The target is a mycothiol-dependent maleylpyruvate isomerase metal-binding domain-containing protein from Streptomyces.

Target sequence: MTTDRTDFDPAAALARIAAATGQLLGTAAKFTDADVRAPSLLPDWSRGHVLTHLARNADGGRHPLTWARTGTETPEYPSLAARAEQIESGAGRGAAELLADLRDSAAAFEAEYRRMPPEGWHRIVRWTRGHAPAVRLHATDTGTGHVIGGDPSAPVVRGSQGSLPAWLMGRSPGTDLVVDDARDLPRPPFLY

Starting minibinder sequence: MEKEHSPANGIRIPFAKILKALKKYDYDKMDKKELLEIIVDFLNGKELSDDQAEKLVMASPYF

Backbone model:
């Protein structure tokens, strides 16, 4: 018998999200146009890039909530290239526009979160688990193996310690990976 | 016996954690062995610590 069964508490999570959102908006409200053009801690990204990215993440985070609430898969998520274009096209805006975008995106996310009926949270869990591929991984540079999905007949996908996580996270299409027995590369999990 | 609610309940990261993580992690400098283990554990339904969840979010291509 375990003494700790960690359960998701939607109300506590929403309270933390709301507090963090208020802090973020408060920080962003102090930025001048010069501040948003300044470099961020990320290479080649201004603070405008970071703020635009956070707004687009809020947009993206609404899709699984709507999916869980309605039971109907929402529109396709943008490709990596489309997301990069959204960020680049938004990054040059002034501080007031960036703040408004962030405020609007955060409010839309919170509204969708509040619309979630209790049973909808179970659908998020089931959909997330249902999208994980059954695959066996082999890291060619270390010899280390991993199994996802517990299926001993799943395809074996081979690549480096760097290439495998990049593919699993959607950063790479996996063209540098090799699948045993000339099998097709499985579709990677949809993590967001 | 089935685990209760563990896999999906552990991954949703608030905006402020994402912003703080931008200052803490650089994907290119992340330990890829550790990251692969975190991804595999998550996809197999293992509950992640807060630190592991932050690393998983920072590995997202949207960051």
């Amino acid at each position: 018998m375990t003494t700790d069964r960690t359960d998701f508490d939607p109300a506590a999570a929403l309270a933390r999200i709301a507090a963090a959102t208020g802090q973020l908006l408060g920080t962003a409200a102090k930025f001048t146009d010069a501040d948003v053009r300044a470099p961020s801690l990320l290479p080649d990204w201004s603070r405008g890039h970071v703020l635009t990215h956070l707004a687009r993440n809020a947009d993206g985070g609404r899709h699984p909530l709507t999916w869980a609430r309605t039971g109907t898969e929402t529109p396709e998520y943008p490709s990596l290239a489309a997301r990069a274009e959204q960020i680049e096209s938004g990054a040059g805006r002034g501080a007031a526009e960036l703040l408004a975008d962030l405020r609007d995106s955060a409010a839309a996310f919170e509204a969708e979160y509040r619309r979630m009926p209790p049973e909808g949270w179970h659908r998020i869990v089931r959909w997330t688990r249902g999208h994980a591929p059954a695959v066996r991984l082999h890291a060619t540079d270390t010899g280390t193996g991993h199994v996802i999905g517990g299926d001993p007949s799943a395809p074996v996908v081979r690549g480096s310690q760097g290439s495998l996580p990049a593919w699993l996270m959607g950063r790479s299409p996996g063209t540098d990976l090799v699948v045993d027995d000339a099998r097709d590369l499985p579709r990677p999990p949809f993590l967001y | 016996m089935e685990k209760e609610h563990s896999p999906a309940n552990g991954i949703r990261i608030p905006f402020a954690k994402i912003l703080k993580a931008l200052k803490k992690y650089d994907y290119d400098k992340m330990d890829k062995k550790e990251l692969l283990e975190i991804i595999v554990d998550f996809l197999n339904g293992k509950e992640l610590s807060d630190d592991q969840a932050e690393k998983l979010v920072m590995a997202s291509p949207y960051f």

All structures and outcomes described here are computed predictions, and none has been tested by experiment.

## Mutant 1: positions 32, 35 and 43

The first mutant changes the binder's second helix: lysine 32 to asparagine, leucine 35 to tryptophan and leucine 43 to valine. Lys32 rests on target Gly162 and Pro165, Leu35 on Pro165, and Leu43 on Ala132, Ile148 and Pro189.

The set is predicted to destabilize the complex and is discarded. The binder shifts, Asn32 trades target Pro165 for Gln161, Trp35 finds no new partner, and Val43 loses Ala132. Valine may be too short, or tryptophan too bulky.

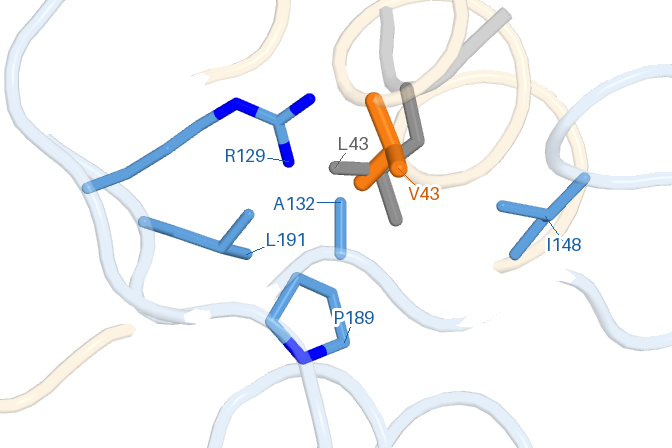
Leucine 43 to valine near target Ala132, Ile148 and Pro189, with the old binder overlaid on the new pose, the old side chain gray, the new one orange and target residues blue. The close-ups each come from a single predicted structure, whose polar contacts are dashed; the text counts only contacts that most of the models share.

## Mutant 2: positions 22, 27 and 63

The replacements are leucine 22 to phenylalanine, tyrosine 27 to leucine and phenylalanine 63 to glutamine. Leu22 grazes target Leu42 and Val50, Tyr27 lies against Arg171, and the terminal Phe63 packs against His53 and bonds to it through its own backbone.

Predicted stability falls, so the starting design stands. In a shifted pose, Phe22 meets target Trp127 and Leu27 meets Ala166, while Gln63 only brushes Asn57. Losing the attachment to target His53 is a plausible cause.

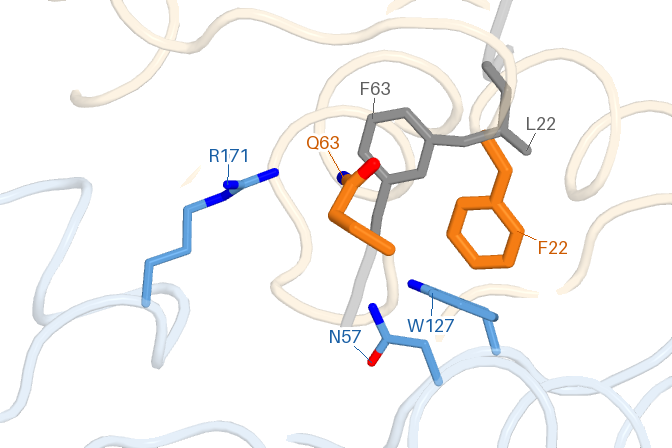
Phenylalanine 63 to glutamine and leucine 22 to phenylalanine near target Asn57, Trp127 and Arg171, with the old binder overlaid on the new pose.

## Mutant 3: positions 33 and 36

This mutant combines lysine 33 to tyrosine with leucine 36 to asparagine. Lys33 touches target Gln161, and Leu36 sits among His146, Leu164 and Pro165.

The pair is predicted to stabilize the complex and becomes the best design so far. The pose moves, and Tyr33 spans target Thr144 and Gln161, while Asn36 keeps only Pro165. The broad ring seems the likelier contributor, although neither replacement is tested alone.

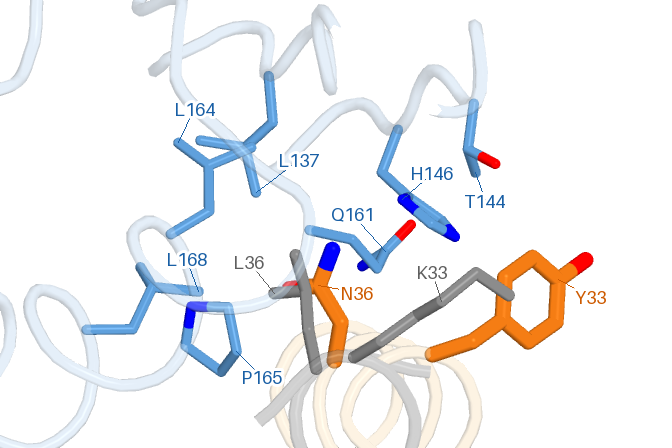
Leucine 36 to asparagine and lysine 33 to tyrosine near target Thr144, His146, Gln161 and Pro165.

## Mutant 4: positions 33 and 35

Next come tyrosine 33 to asparagine and leucine 35 to phenylalanine. Tyr33 covers target Thr144 and Gln161, and Leu35 contacts Pro165.

Destabilization is predicted, and mutant 3 is retained. Asn33 hardly reaches the target, whereas Phe35 adds Met169. The lost ring at 33 may be responsible, but both aromatic replacements at 35 also occur in less favorable mutants.

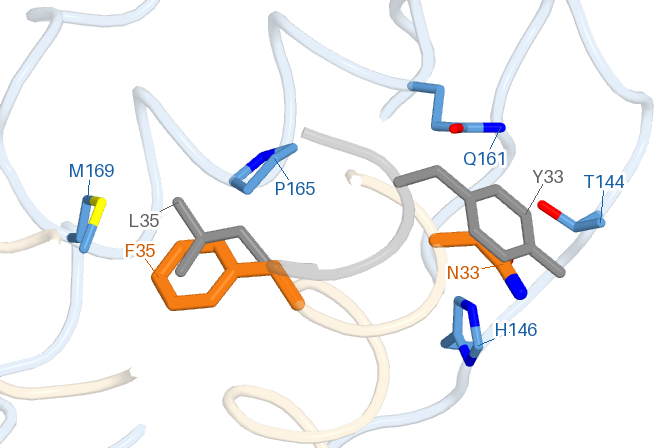
Tyrosine 33 to asparagine and leucine 35 to phenylalanine near target Thr144, Gln161, Pro165 and Met169.

## Mutant 5: positions 14 and 36

Proline 14 to phenylalanine, in the first helix, accompanies the reversal of asparagine 36 to leucine. Pro14 has no persistent target contact, and Asn36 touches only target Pro165.

These replacements are predicted to stabilize the complex, and both are kept. Phe14 packs among target Ile17, Asn57, Ala58 and Phe109, and Leu36 regains His146 and Leu164. The ring probably helps by burying nonpolar surface, and removing proline may also favor the helix.

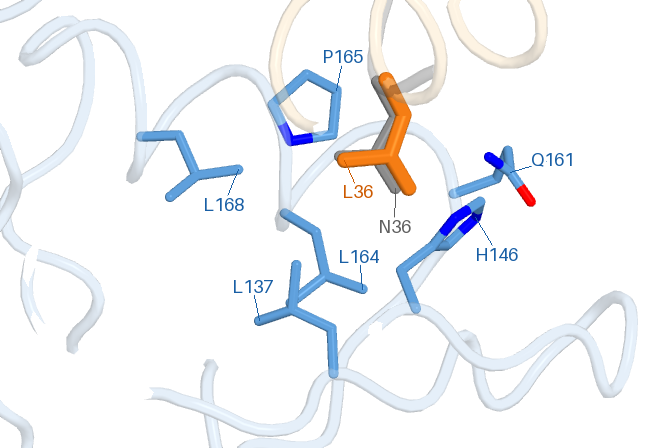
Asparagine 36 to leucine near target His146, Leu164 and Pro165.

## Mutant 6: positions 7, 15 and 63

The changes are proline 7 to isoleucine, phenylalanine 15 to leucine and phenylalanine 63 to isoleucine. Pro7 touches target Trp121, and Phe15 lies on Arg16, Ile17 and Ala20. Phe63 now contacts target Leu42, Trp45, Val50, His53 and Leu54.

Predicted stability rises, making this the best design so far. Ile7 nestles among target Pro64, Leu65, Ala68, Met116, Trp121, Val125 and Trp127, and forms backbone hydrogen bonds with Trp121 and Arg123. Leu15 and Ile63 each touch less than before. The gain may therefore come from position 7, where isoleucine offers both nonpolar bulk and the backbone NH that proline lacks.

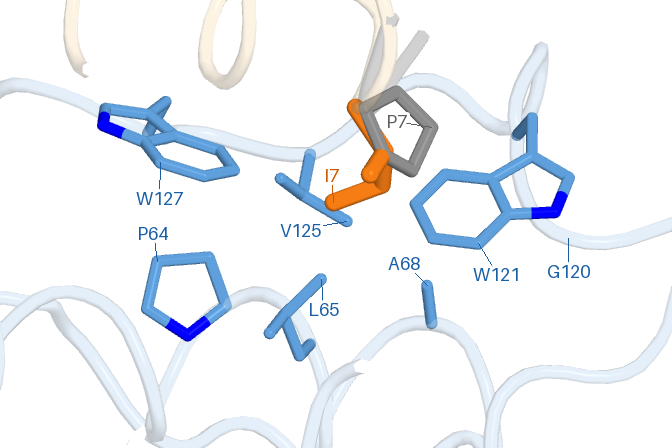
Proline 7 to isoleucine near target Pro64, Leu65, Trp121, Val125 and Trp127.

## Mutant 7: positions 15, 27 and 36

This mutant carries leucine 15 to tyrosine, tyrosine 27 to glutamine and leucine 36 to tyrosine. Leu15 contacts target Arg16 and Ile17, Tyr27 contacts Met169 and Arg171, and Leu36 contacts His146, Leu164 and Pro165.

The combination is predicted to destabilize the complex, so mutant 6 remains the parent. Both new tyrosines touch more of the target, and Gln27 hydrogen-bonds to target Arg171 but loses Met169. The contacts give no clear explanation, though mutant 2 also gives up the ring at 27.

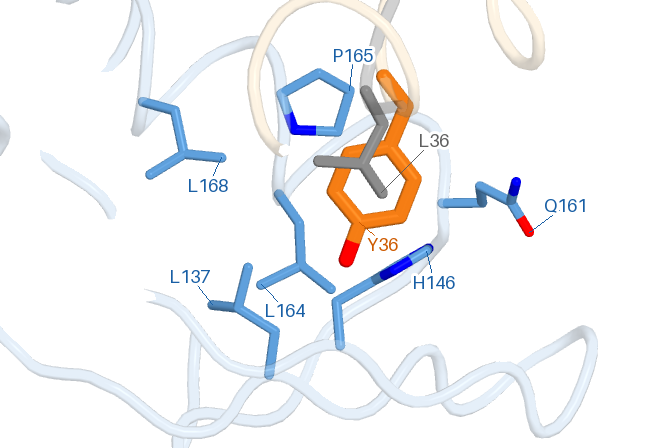
Leucine 36 to tyrosine near target Leu137, His146, Gln161 and Leu168.

## Mutant 8: positions 22 and 23

Leucine 22 to arginine is paired with lysine 23 to arginine. Leu22 now rests on target Ala20, Gln23 and Leu24, while Lys23 skims Leu41.

Predicted stability is essentially unchanged, and neither replacement is adopted. Arg22 loses target Ala20 but hydrogen-bonds to Gln23 and Thr27, perhaps an even trade. Arg23 stays peripheral.

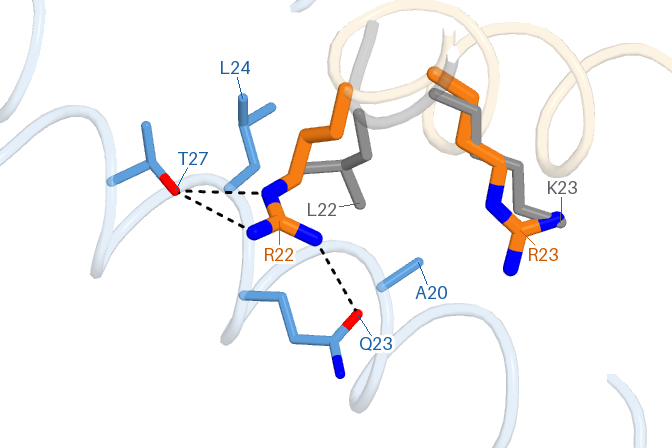
Leucine 22 to arginine and lysine 23 to arginine, shown with target Ala20, Gln23, Leu24 and Thr27.

## Mutant 9: positions 11 and 24

Here the replacements are isoleucine 11 to valine and lysine 24 to arginine. Ile11 packs against target Phe8, Tyr113 and Trp121, and Lys24 lightly touches Leu41.

The pair is predicted to be neutral and is set aside. Val11 loses target Trp121 but keeps the other rings, which apparently suffices, and Arg24 remains marginal.

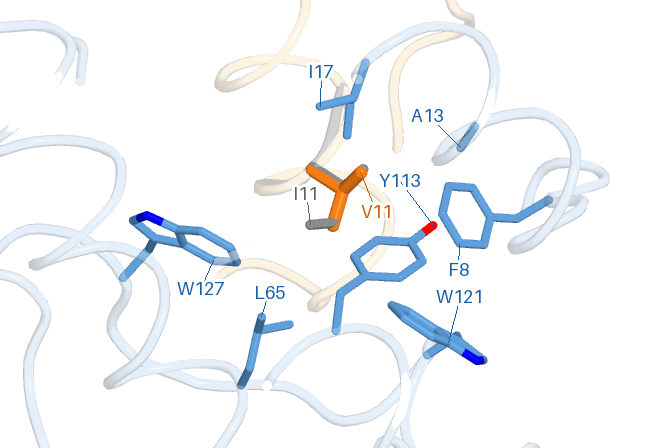
Isoleucine 11 to valine near target Phe8, Tyr113 and Trp121.

## Mutant 10: positions 12, 22 and 35

Arginine 12 to lysine joins leucine 22 to glutamate and leucine 35 to methionine. Arg12 hydrogen-bonds to target Thr6 and the Asp7 backbone and rests on Phe8. Leu22 lies along target Ala20, Gln23 and Leu24, and Leu35 on Pro165 and Met169.

No appreciable change in stability is predicted, and mutant 6 stands. Lys12 retains target Thr6 and Phe8, Glu22 bonds to Thr27 and the Leu24 backbone, and Met35 only grazes Met169. Position 22 accepts either charge, suggesting a partly exposed site.

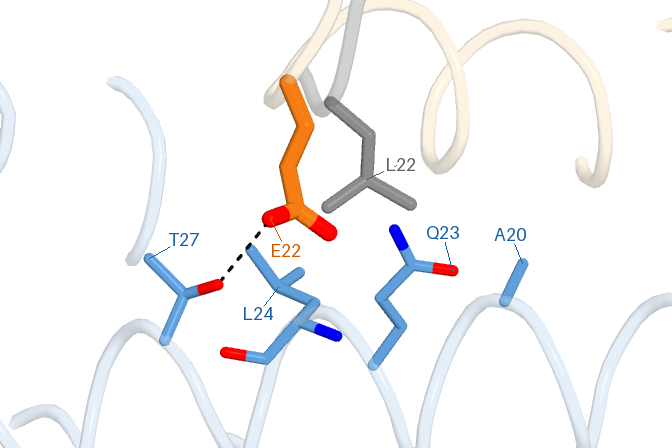
Leucine 22 to glutamate near target Gln23, Leu24 and Thr27.

## Mutant 11: positions 22 and 36

Leucine 22 to isoleucine is combined with leucine 36 to glutamine. Leu22 touches target Ala20, Gln23 and Leu24, and Leu36 touches His146, Leu164 and Pro165.

The complex is predicted to be about as stable as before, so the leucines stay. Both new residues preserve the packing, and Gln36 adds hydrogen bonds to target His146 and Gln161. These may merely repay the cost of removing water from its amide.

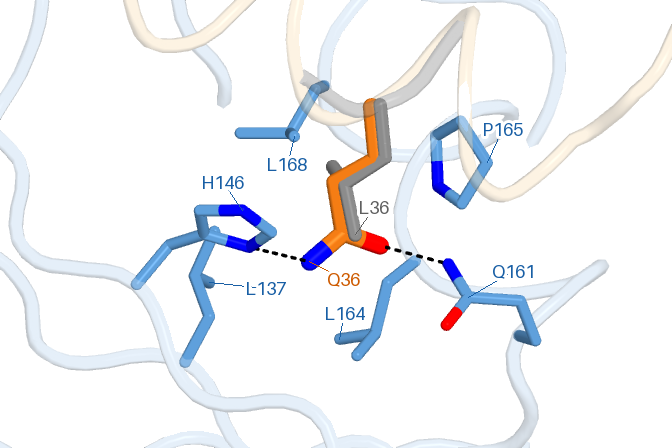
Leucine 36 to glutamine near target His146, Gln161, Leu164 and Pro165.

## Mutant 12: positions 4 and 36

The replacements are glutamate 4 to methionine and leucine 36 to alanine. Glu4 lies against target Arg126, and Leu36 again meets His146, Leu164 and Pro165.

Predicted stability holds level, and the mutant is not carried forward. Met4 extends over target Ile124, Val125 and Arg126, while Ala36 keeps only Pro165. Either the effects cancel, or Leu36 matters less than its contacts suggest.

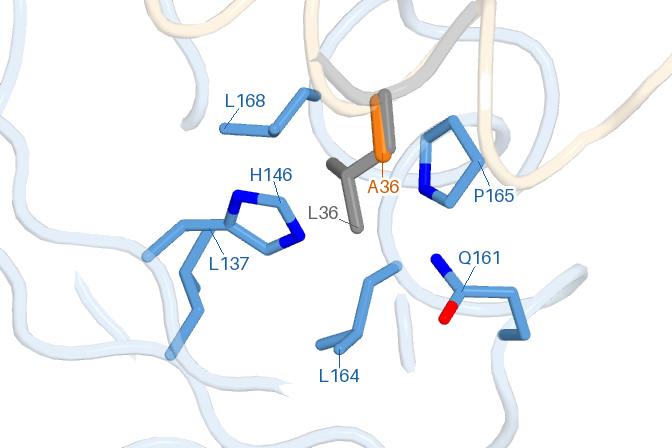
Leucine 36 to alanine near target His146, Leu164 and Pro165.

## Mutant 13: positions 42, 46 and 59

This mutant contains phenylalanine 42 to lysine, lysine 46 to arginine and alanine 59 to aspartate. Phe42 packs against target Tyr192, and Lys46 brushes Asp4. Ala59 sits on target Met169, with its backbone bonded to Arg171.

The set is predicted to destabilize the complex and is dropped. Lys42 leaves target Tyr192 for Leu191, Arg46 has no lasting contact, and Asp59 keeps alanine's partners. Charges placed against nonpolar surface may be costly, and binder Glu2 also loses its salt bridges.

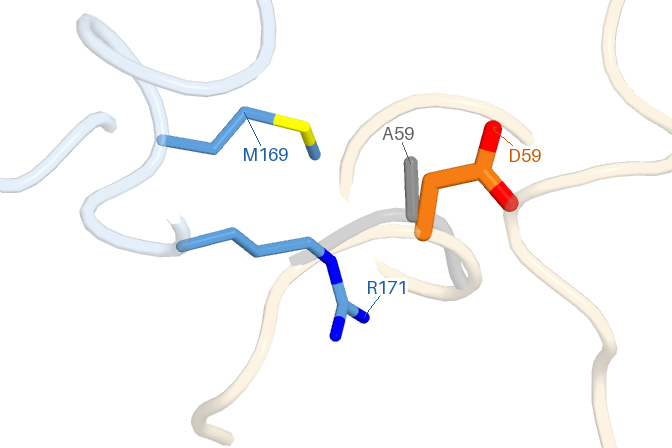
Alanine 59 to aspartate near target Met169 and Arg171.

## Mutant 14: positions 2 and 33

Glutamate 2 to tyrosine accompanies tyrosine 33 to phenylalanine. Glu2 forms salt bridges with target Arg126 and Arg129, and Tyr33 covers Thr144 and Gln161.

The predicted effect on stability is negligible, leaving mutant 6 in place. Tyr2 packs against the same arginines, and Phe33 preserves tyrosine's contacts. The salt bridges thus appear replaceable, and the hydroxyl at 33 dispensable.

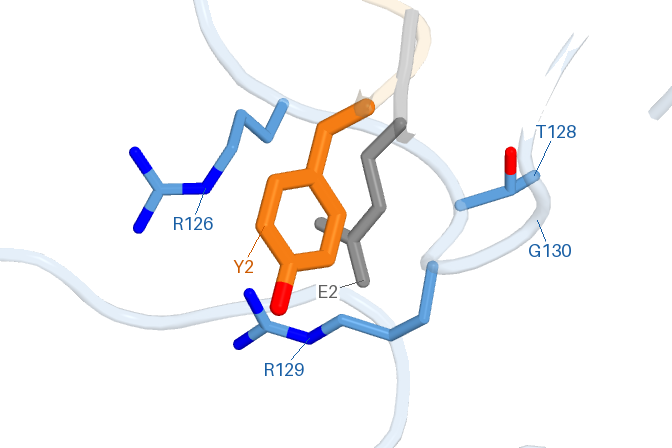
Glutamate 2 to tyrosine near target Arg126 and Arg129.

## Mutant 15: positions 19, 22 and 43

The changes are leucine 19 to valine, leucine 22 to phenylalanine and leucine 43 to methionine. Leu19 skims target Arg16 and Ala20, Leu22 contacts Ala20, Gln23 and Leu24, and Leu43 contacts Ile148, Pro189 and Leu191.

Neither stabilization nor destabilization is predicted, and none is kept. Val19 remains peripheral, Phe22 retains leucine's partners, and Met43 exchanges target Pro189 for Ala132 and Leu168. Methionine seems to supply the reach that valine lacks in mutant 1.

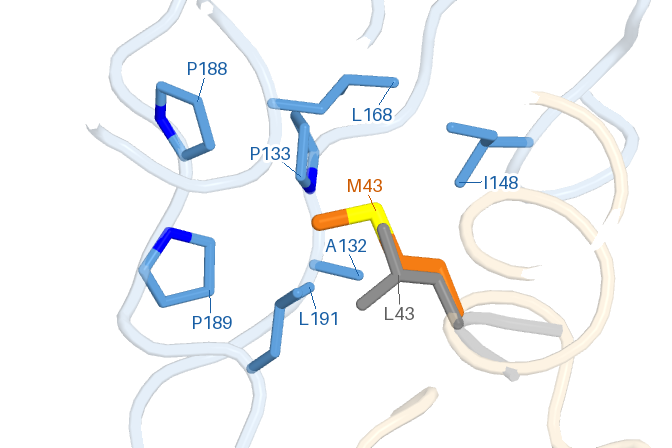
Leucine 43 to methionine near target Ala132, Ile148, Leu168 and Leu191.

## Mutant 16: positions 2, 7 and 14

Glutamate 2 to lysine is combined with isoleucine 7 to valine and phenylalanine 14 to tyrosine. Glu2 pairs with target Arg126 and Arg129, Ile7 fills the hollow around Trp121, and Phe14 contacts Ile17, Asn57, Ala58 and Phe109.

Stability is predicted to change little, and the parent is retained. Lys2 hardly touches the target, and Tyr14 keeps phenylalanine's contacts. Val7 loses much of the packing but preserves the backbone bonds to target Trp121 and Arg123, suggesting that these matter more than filling the hollow.

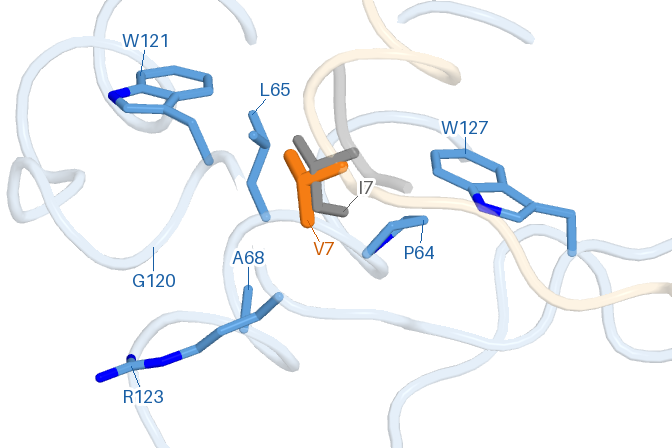
Isoleucine 7 to valine near target Pro64, Leu65, Trp121 and Arg123.

## The resulting design

Mutant 6 is the best overall, carrying Ile7, Phe14, Leu15, Tyr33 and Ile63. Its complex is predicted to be far more stable than the starting one, and its interface is modelled with confidence.

Final sequence: MEKEHSIANGIRIFLAKILKALKKYDYDKMDKYELLEIIVDFLNGKELSDDQAEKLVMASPYI

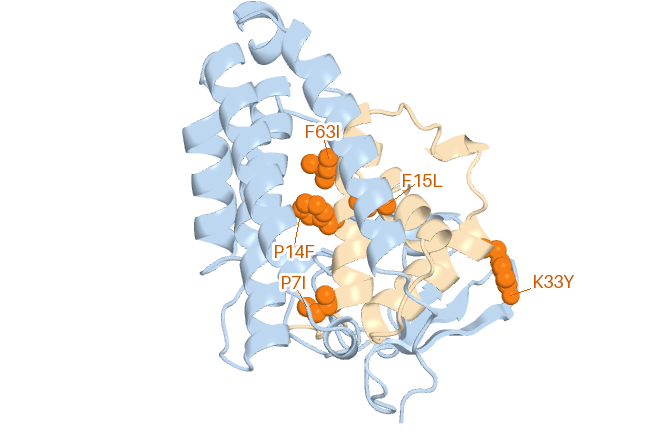
The final complex, with the target pale blue, the binder pale orange and side chains that differ from the start as orange spheres.

Because the replacements come in groups, individual roles remain inferences. The predictions favor isoleucine or valine at binder position 7, with a backbone free to bond to target Trp121 and Arg123. They also favor aromatic rings at 14, against target Ile17 and Phe109, and at 33, across Thr144 and Gln161. Leucine or methionine suits 43 beside target Ile148, and a nonpolar residue suits 63 beside His53. The unvaried binder residues Ile39, Val40 and Asn44 complete the second helix's contact with the target, the first two by nonpolar packing and the last by hydrogen bonding.

Binder positions 2 and 22 are permissive, and 36 accepts leucine, glutamine or alanine. The predictions argue against proline at 7 or 14 and, more tentatively, against removing the ring at 27 or 33, aromatic bulk at 35 or 36, valine at 43, glutamine at 63 and charge at 42 or 59.